# Reading a Helical Binder, Mutation by Mutation

The target is the FUZ/MON1/HPS1 first Longin domain-containing protein from Archaea.

Target sequence: MAKLIQDIWIMADSGIVLFHRVFSQQIDAQLFGGLMTALSVFAEQLSKGGLTNFELSDKRFSVIKRNDLLFIANSSKNQKPKKVAQELDVITERFFELYNDDFMAHFNGNIKQFEAFEREIENSLEETKRKFQKAFW

Starting binder, a 63-residue minibinder: SRKTFLEWTIDLIKLIEKYIKYLEKKIDDADDKDSEEVKELRESIRKLEGALTIAFSVRKALQ

The predicted pose of the binder on its target:
């Protein structure tokens, strides 16, 4: 079964990456997080009229902003944009089911608490354990 | 492998710069430079310039 989403990030308004799963574990997550912050600001300014998708290189990026968090995912351009957006919406809803308002209000800055989230979205992700694959292959 | 990530960063910089120029032209073409519409355009440019600063830092780190 083909998975819809290649990489996903969840970011606070502060710019802190709360959760990420990238294709290669050797990417500097904070450097890539910096790029995703810039991308998110760009997407927000474009989407003042409702635009939530854009393409960059060979990837399509989908963005949902909800409860002061930014949910960003990329997919190949060959995936149906509506299905990818629906999947990201499901992931967003699942996140707030697990990390509700009370949890987030008392969050102590330890982002390791979000590491378990990968299991909850595993069916949405492309294979994560290709031995020879790098994020910038 | 850094080349691909660098390429994404360069492309994003180009997109942000293009959009800033578009917004600047909208401001230049506006009849009322003090309108709420123009104030919102200037706010958008300021935020985009912040994003551009971040993207430049990423590009520098990858070079």
């Amino acid at each position: 079964m083909a998975k819809l989403i290649q990489d996903i990030w969840i970011m606070a308004d502060s710019g802190i990456v709360l959760f990420h799963r990238v294709f290669s574990q050797q990417i500097d997550a904070q450097l890539f997080g910096g790029l995703m912050t810039a991308l998110s600001v760009f997407a927000e300014q474009l989407s003042k009229g409702g635009l939530t998708n854009f393409e960059l290189s060979d990837k399509r990026f989908s963005v949902i902003k909800r409860n002061d968090l930014l949910f960003i995912a990329n997919s190949s351009k060959n995936q149906k944009p509506k299905k990818v957006a629906q999947e990201l919406d499901v992931i967003t809803e699942r996140f707030f089911e697990l990390y509700n308002d009370d949890f987030m209000a008392h969050f102590n800055g330890n982002i390791k608490q979000f590491e378990a989230f990968e299991r909850e979205i595993e069916n949405s992700l492309e294979e994560t354990k290709r031995k020879f694959q790098k994020a910038f292959w | 492998s850094r080349k691909t990530f660098l390429e994404w960063t360069i492309d994003l910089i180009k997109l942000i710069e293009k959009y800033i120029k578009y917004l600047e032209k909208k401001i230049d073409d506006a009849d009322d430079k003090d309108s709420e519409e123009v104030k919102e355009l200037r706010e958008s440019i300021r935020k985009l310039e912040g994003a551009l600063t971040i993207a430049f830092s990423v590009r520098k780190a990858l070079q």

Every structure here, and every verdict on whether binding rises or falls, comes from computation; no experiment has confirmed any of it.

## A51→L and V58→I

What is the binding outcome of A51→L combined with V58→I, made on the starting design as the template?

A large reduction, by prediction. Both residues sit on the binder's helix 2. In the template, A51 rests against the target's A38 and V41, and V58 against its G34. The mutant's placement is not modelled reliably, so its new contacts can't be read. Both mutations add bulk where the binder meets small target residues, which may crowd the helices, but the pair doesn't show which one matters. The template stays as it was.

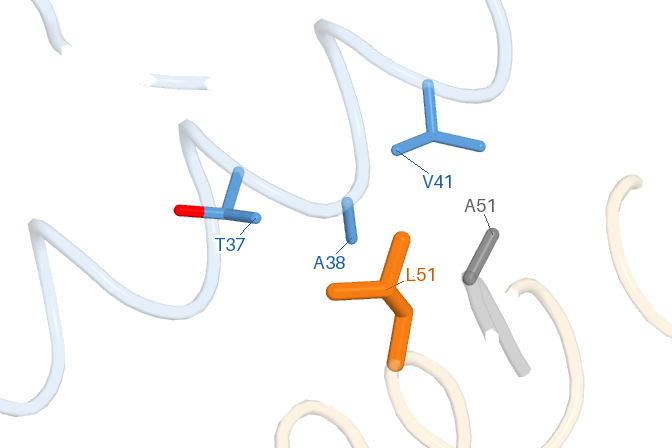
Close-up of A51→L, with the old side chain gray, the new one orange and the target's T37, A38 and V41 blue. Here and below, any dashes link polar atoms that lie close in one sampled model; the text follows the consensus of the predictions, so the two can differ.

## Y19→R and L48→W

True or false: Y19→R together with L48→W strengthens binding to the target.

False; binding is predicted to get weaker. Y19, on helix 1, lies against the target's F42 and L46, while L48, on helix 2, covers F42 and Q45. The model gives no trustworthy position for either replacement. One plausible reason is that arginine brings a positive charge to a greasy patch around F42, though the tryptophan could equally be at fault. The starting design remains the template.

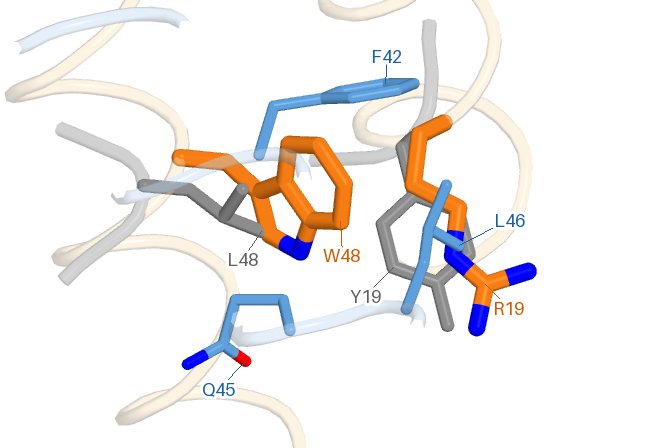
Close-up of Y19→R and L48→W, with the target's F42, Q45 and L46.

## K39→R and E49→Q

Should K39→R and E49→Q go into the affinity-maturation round together?

Yes; the pair is predicted to improve binding, and this mutant becomes the new template. Neither helix 2 residue has a steady target contact before or after. The differences appear on helix 1: D11 now packs on the target's L56 and hydrogen-bonds to the backbone of its S57, and L12 gains F42 while losing L35. K39→R keeps its positive charge and E49→Q removes a negative one, but the contacts don't explain how either change would produce those shifts.

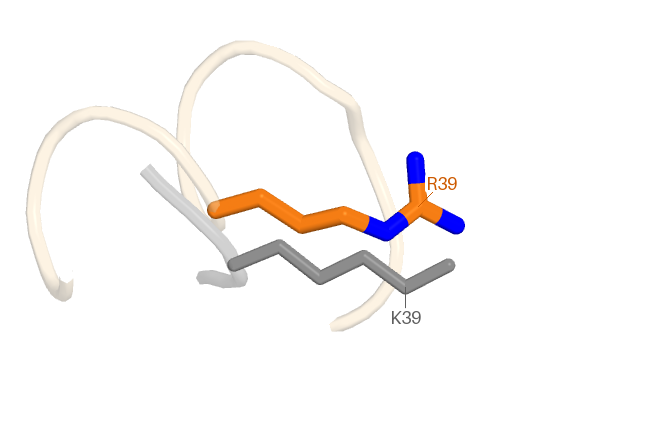
Close-up of K39→R, with no target residue close enough to be drawn.

## S1→L

What verdict would you give S1→L for binding the target?

Unfavourable; binding is predicted to go down. S1 lies in the loop at the start of the binder and only grazes the target's Q25. Leucine makes no steady contact at all, so its extra greasy surface seems to earn nothing. Further away, I54 on helix 2 loses its packing on the target's A38. Why a change at the chain's end would reach that far isn't clear from the contacts. The template is unchanged.

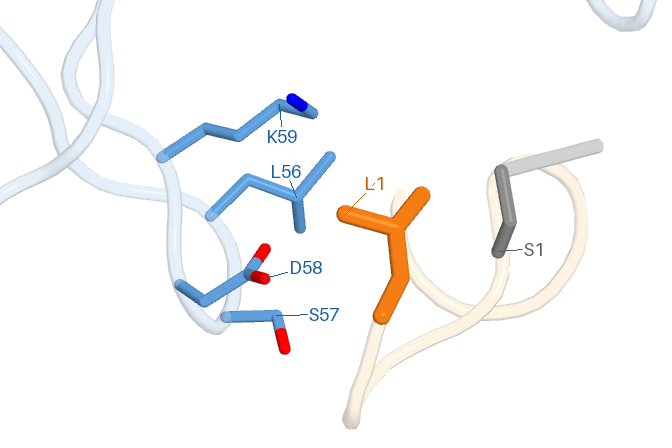
Close-up of S1→L, the old binder laid onto the new pose, with the target's L56, S57, D58 and K59.

## L12→K

Answer with up, down, or flat: how does the L12→K mutant affect binding?

Down, by prediction. On helix 1, L12 is buried among the target's A38, L39, F42 and L56; K12 keeps only L39. The likely reason is that a charged side chain is a poor substitute for a greasy one in such a pocket. The whole binder also shifts. W8 picks up the target's M36, L39 and F54 but leaves F61, and D11 loses both L56 and its hydrogen bond to the S57 backbone. The template keeps L12.

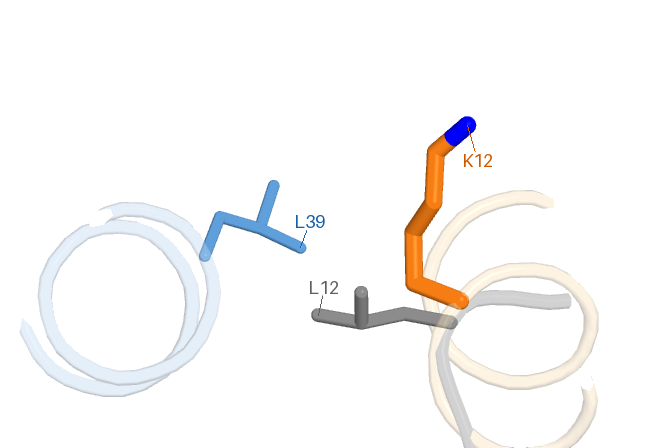
Close-up of L12→K, the old binder laid onto the new pose, with the target's L39.

## A51→V and I54→S

Judge the A51→V plus I54→S mutant: does binding to the target drop?

Yes, and the predicted drop is large. Both positions are on helix 2. V51 still packs on the target's A38 and V41, as alanine does. I54, however, covers the target's G34 and A38, and S54 makes no steady contact with either. Serine is probably too short and too polar to replace isoleucine here, although the pairing leaves A51→V under some suspicion. Neither mutation is carried forward.

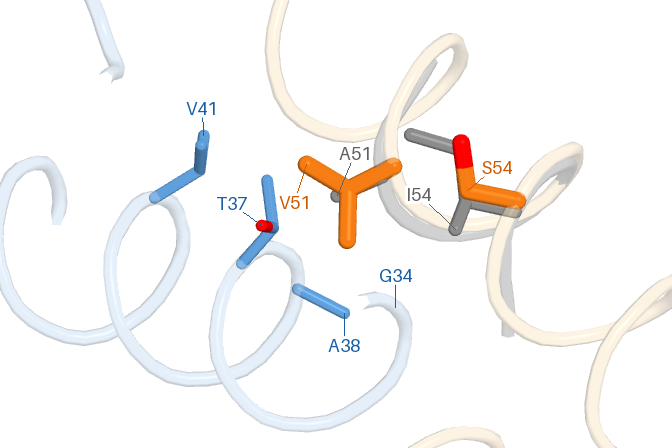
Close-up of A51→V and I54→S, with the target's G34, T37, A38 and V41.

## S44→Y

What is the binding outcome of S44→Y?

A large reduction is predicted. S44, on helix 2, forms a hydrogen bond with the target's Q45. With tyrosine there, the model no longer settles on a dependable arrangement, so whether that bond survives is unknown. Tyrosine is much bulkier than serine, and a tight fit at this spot may not accommodate it. The template keeps its serine.

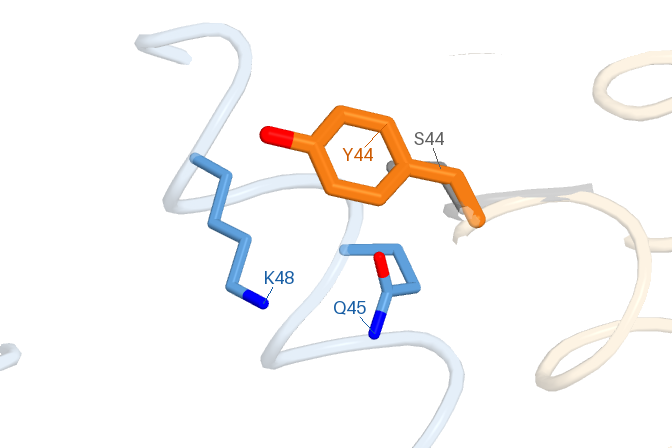
Close-up of S44→Y, with the target's Q45 and K48.

## I16→V and K47→G

True or false: I16→V with K47→G strengthens binding to the target.

False; binding is predicted to be much weaker. I16, on helix 1, packs on the target's F42. K47, on helix 2, packs on its Q45, though it also sits near K48, which carries the same charge. The mutant has no reliable pose to compare. Valine is only slightly smaller than isoleucine, whereas glycine removes the lysine side chain entirely and tends to loosen helices, so K47→G is the likelier suspect, not a proven one. The template stands.

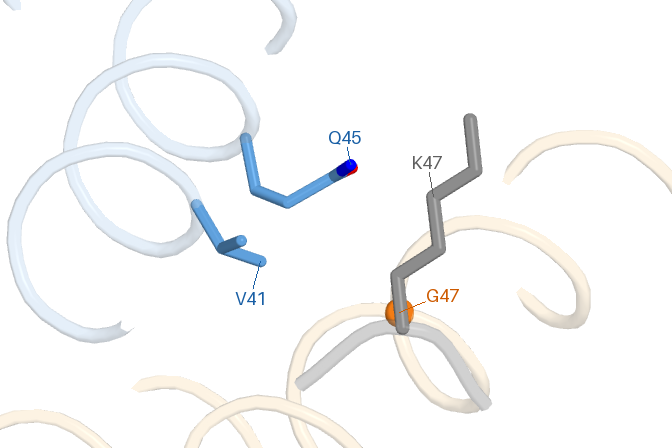
Close-up of K47→G, with the target's V41 and Q45.

## E7→K

Should E7→K go into the affinity-maturation round?

Optional; predicted binding is about the same. E7, on helix 1, just brushes the target's S57, and K7 packs on it more fully. The charge flips from negative to positive without an apparent cost, which suggests that charge at this position matters little by itself. With no gain to bank, the template keeps E7.

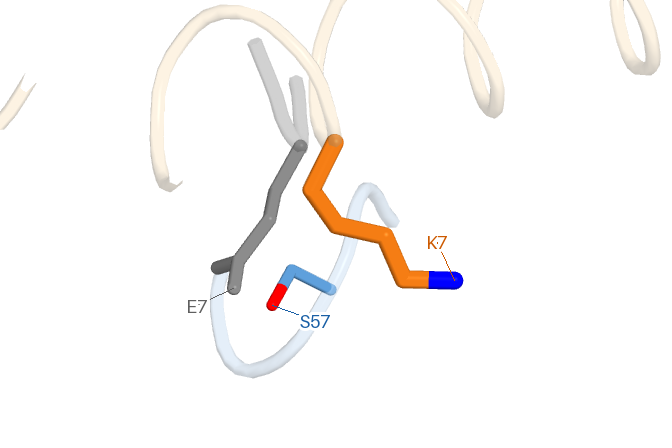
Close-up of E7→K, with the target's S57.

## I54→V and A61→P

What verdict would you give I54→V plus A61→P for binding the target?

Unfavourable; binding is predicted to fall. On helix 2, V54 holds the target's G34 but loses A38, which fits its shorter side chain. P61 still packs on L31, as A61 does, and V58 gains L31 too. Meanwhile, on helix 1, W8 loses F61, and D11 loses L56 and its hydrogen bond to the S57 backbone. Proline often disturbs helices, so either mutation could be responsible. The template is kept.

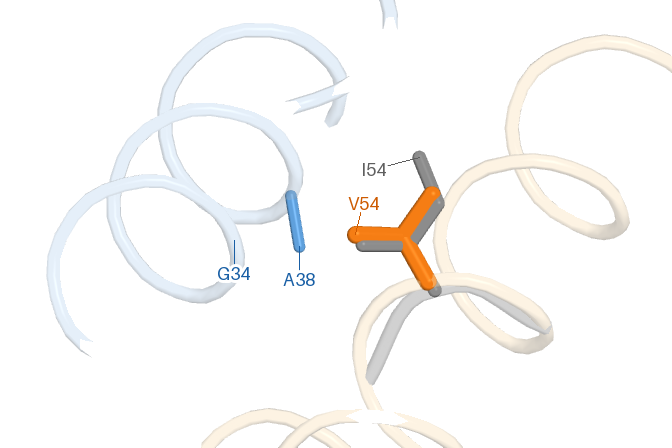
Close-up of I54→V, the old binder laid onto the new pose, with the target's G34 and A38.

## R59→K and A61→G

Answer with up, down, or flat: how does the R59→K plus A61→G mutant affect binding?

Up, by prediction, and it becomes the new template. Both residues are near the end of helix 2. Position 59 has no steady target contact with either side chain, and both carry a positive charge. A61 packs on the target's L31, while G61 scarcely reaches it. That lost contact is evidently affordable. F5, on helix 1, gains packing on the target's V22, which may help, but the contacts don't say which mutation brings it about.

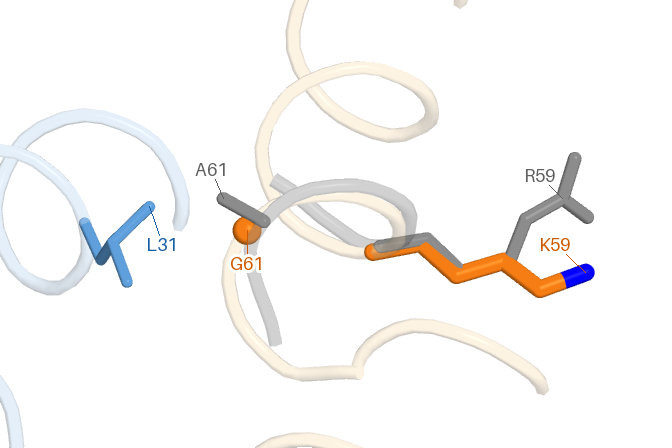
Close-up of R59→K and A61→G, with the target's L31.

## A55→L and S57→K

Judge the A55→L plus S57→K mutant: does binding to the target drop?

Yes, it is predicted to drop. Here S57 is the binder's own residue, on helix 2 like A55. L55 packs on the target's L35 and A38, where alanine merely grazed A38, and K57 lightly touches L31. Elsewhere, R2 loses the target's I27, W8 loses L56 and K47 loses Q45. The larger side chains may gain local contact at the expense of the overall fit. The template is unchanged.

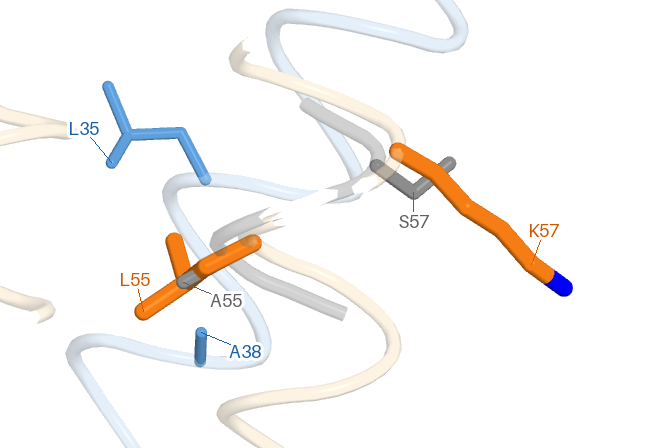
Close-up of A55→L and S57→K, with the target's L35 and A38.

## E7→R and D11→R

What is the binding outcome of E7→R with D11→R?

A reduction, by prediction. Both lie on helix 1, and neither arginine makes a steady target contact. E7 had only a faint touch on the target's S57, but D11 had packed on L56 and hydrogen-bonded to the S57 backbone. Losing that acidic side chain is a plausible cause, particularly as E7→K was neutral earlier. F5 gains L56 but loses V22 and S24, R2 loses I27, and S1's backbone gains a hydrogen bond to Q26. The template keeps both acids.

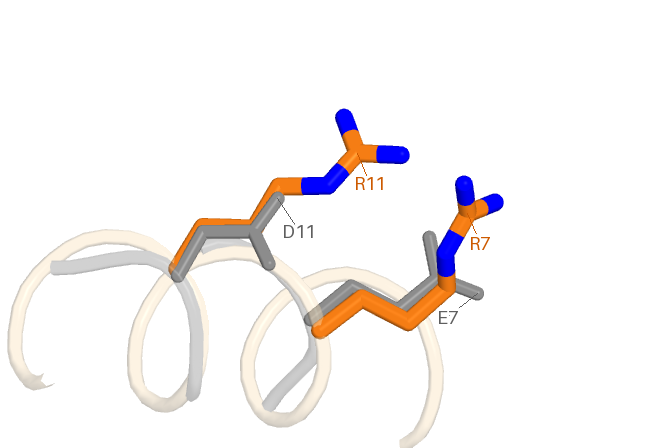
Close-up of E7→R and D11→R, the old binder laid onto the new pose, with no target residue close enough to be drawn.

## F5→Y

True or false: F5→Y strengthens binding to the target.

True; binding is predicted to improve, and this mutant becomes the new template. On helix 1, F5 packs on the target's V22, S24, I27 and L35. Y5 keeps I27 and L35, gives up V22, and adds Q25 and F32, along with a hydrogen bond to the backbone of S24. Tyrosine probably suits the site because it stays aromatic while adding a polar group. As the only mutation made, it accounts for the change.

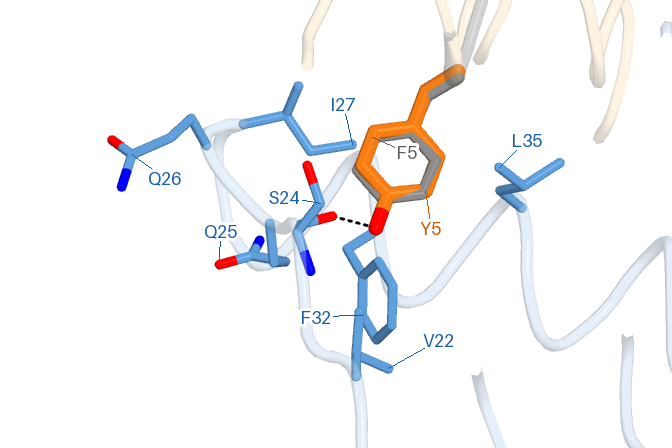
Close-up of F5→Y, with the target's V22, S24, Q25, Q26, I27, F32 and L35.

## Y5→D and D11→N

Should Y5→D and D11→N go into the affinity-maturation round together?

No; the pair is predicted to undermine binding badly. D5 keeps only I27 of the tyrosine's contacts, and a small charged residue is a poor stand-in for an aromatic one. N11 hydrogen-bonds to the target's S57 but no longer packs on L56. R2 loses I27, E7 loses its hydrogen bond to S57, and L15 loses F54. The two mutations can't be separated, and the template keeps Y5 and D11.

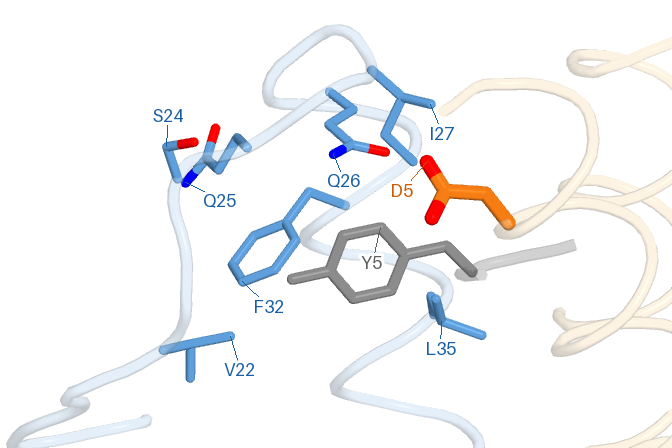
Close-up of Y5→D, with the target's V22, S24, Q25, Q26, I27, F32 and L35.

## L23→Y and I54→E

What verdict would you give L23→Y plus I54→E for binding the target?

Neutral; predicted binding is flat. L23, on helix 1, has no steady target contact, and Y23 only skims Q45. On helix 2, E54 still packs on the target's G34 and A38, just as isoleucine does. Perhaps glutamate is long enough to preserve that packing despite its charge. Y19 also gains L51, with no visible benefit. The template stays put.

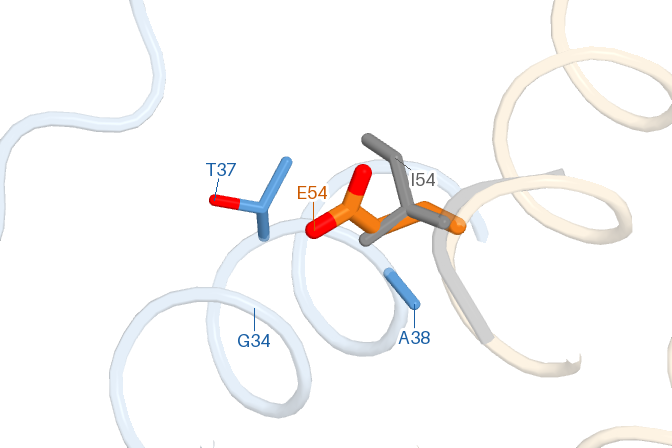
Close-up of I54→E, with the target's G34, T37 and A38.

## T4→I

Answer with up, down, or flat: how does the T4→I mutant affect binding?

Flat, by prediction. T4 is on helix 1 but has no steady contact with the target, and neither does I4. Swapping a polar side chain for a greasy one probably matters little where the target isn't touched. The template keeps its threonine.

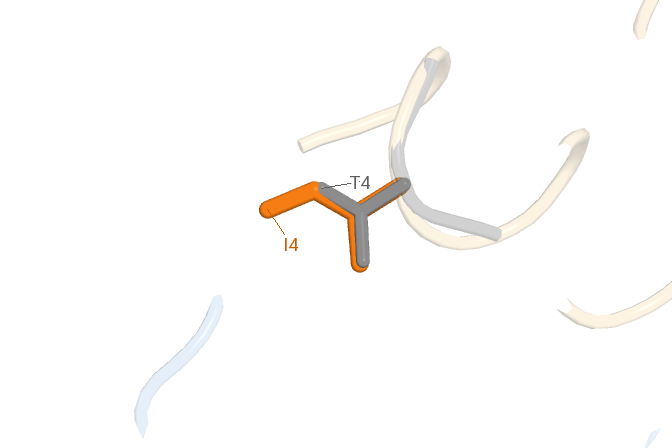
Close-up of T4→I, with no target residue close enough to be drawn.

## K26→E and I54→E

Judge the K26→E plus I54→E mutant: does binding to the target drop?

No, it is predicted to hold steady. K26, on helix 1, has no steady target contact, and reversing its charge creates none. E54 again packs on the target's G34 and A38, so the idea that length preserves this contact still fits. The template is not replaced.

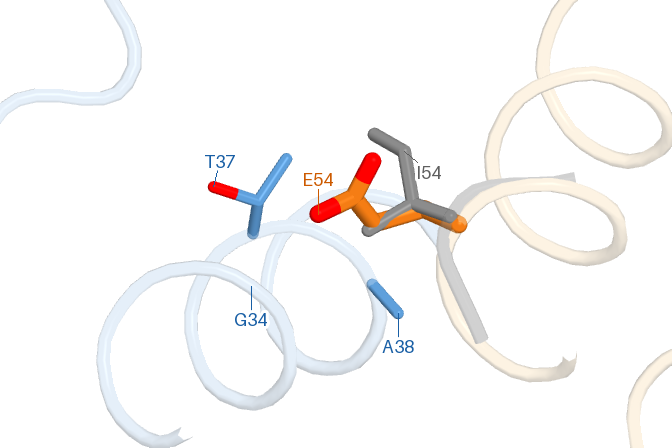
Close-up of I54→E, with the target's G34, T37 and A38.

## The best design

The overall best is the F5→Y mutant, which also carries K39→R, E49→Q, R59→K and A61→G. It is predicted to bind far better than the starting design.

Final binder sequence: SRKTYLEWTIDLIKLIEKYIKYLEKKIDDADDKDSEEVRELRESIRKLQGALTIAFSVKKGLQ

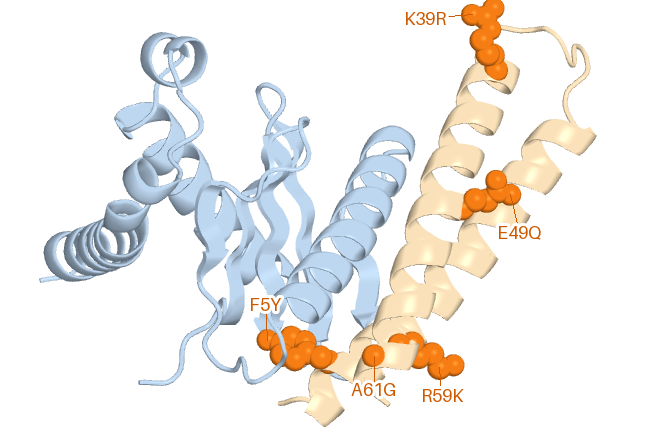
The whole final complex, with the target pale blue, the binder pale orange and the side chains that differ from the start shown as orange spheres.

## What this target wants from a binder

The predictions favor two helices that cover the target's greasy helical surface. On helix 1, position 12 wants a greasy side chain among A38, L39, F42 and L56; lysine alone weakens it. Position 5 wants an aromatic ring with a polar group, and tyrosine beats phenylalanine in a clean comparison. Aspartate at 11, which reaches L56 and the S57 backbone, looks worth keeping, though it was only ever replaced alongside another residue.

On helix 2, position 54 seems to need enough length to cover both G34 and A38: isoleucine and glutamate manage it, while valine and serine fall short in mutants that weaken. All of these replacements came in pairs, so the lesson is tentative. Small residues look safest at 44 and 51. Tyrosine at 44 fails alone, while the larger residues at 51 fail only in company.

Y19, L48, I16 and K47 also line the interface, and the mutants that change them lose predicted binding, but none was tested alone. Positions 4 and 7 are more forgiving: T4→I and E7→K change little. Finally, more contact is not automatically better. A61→G gives up packing within an improved pair, while A55→L gains it within a weakened one.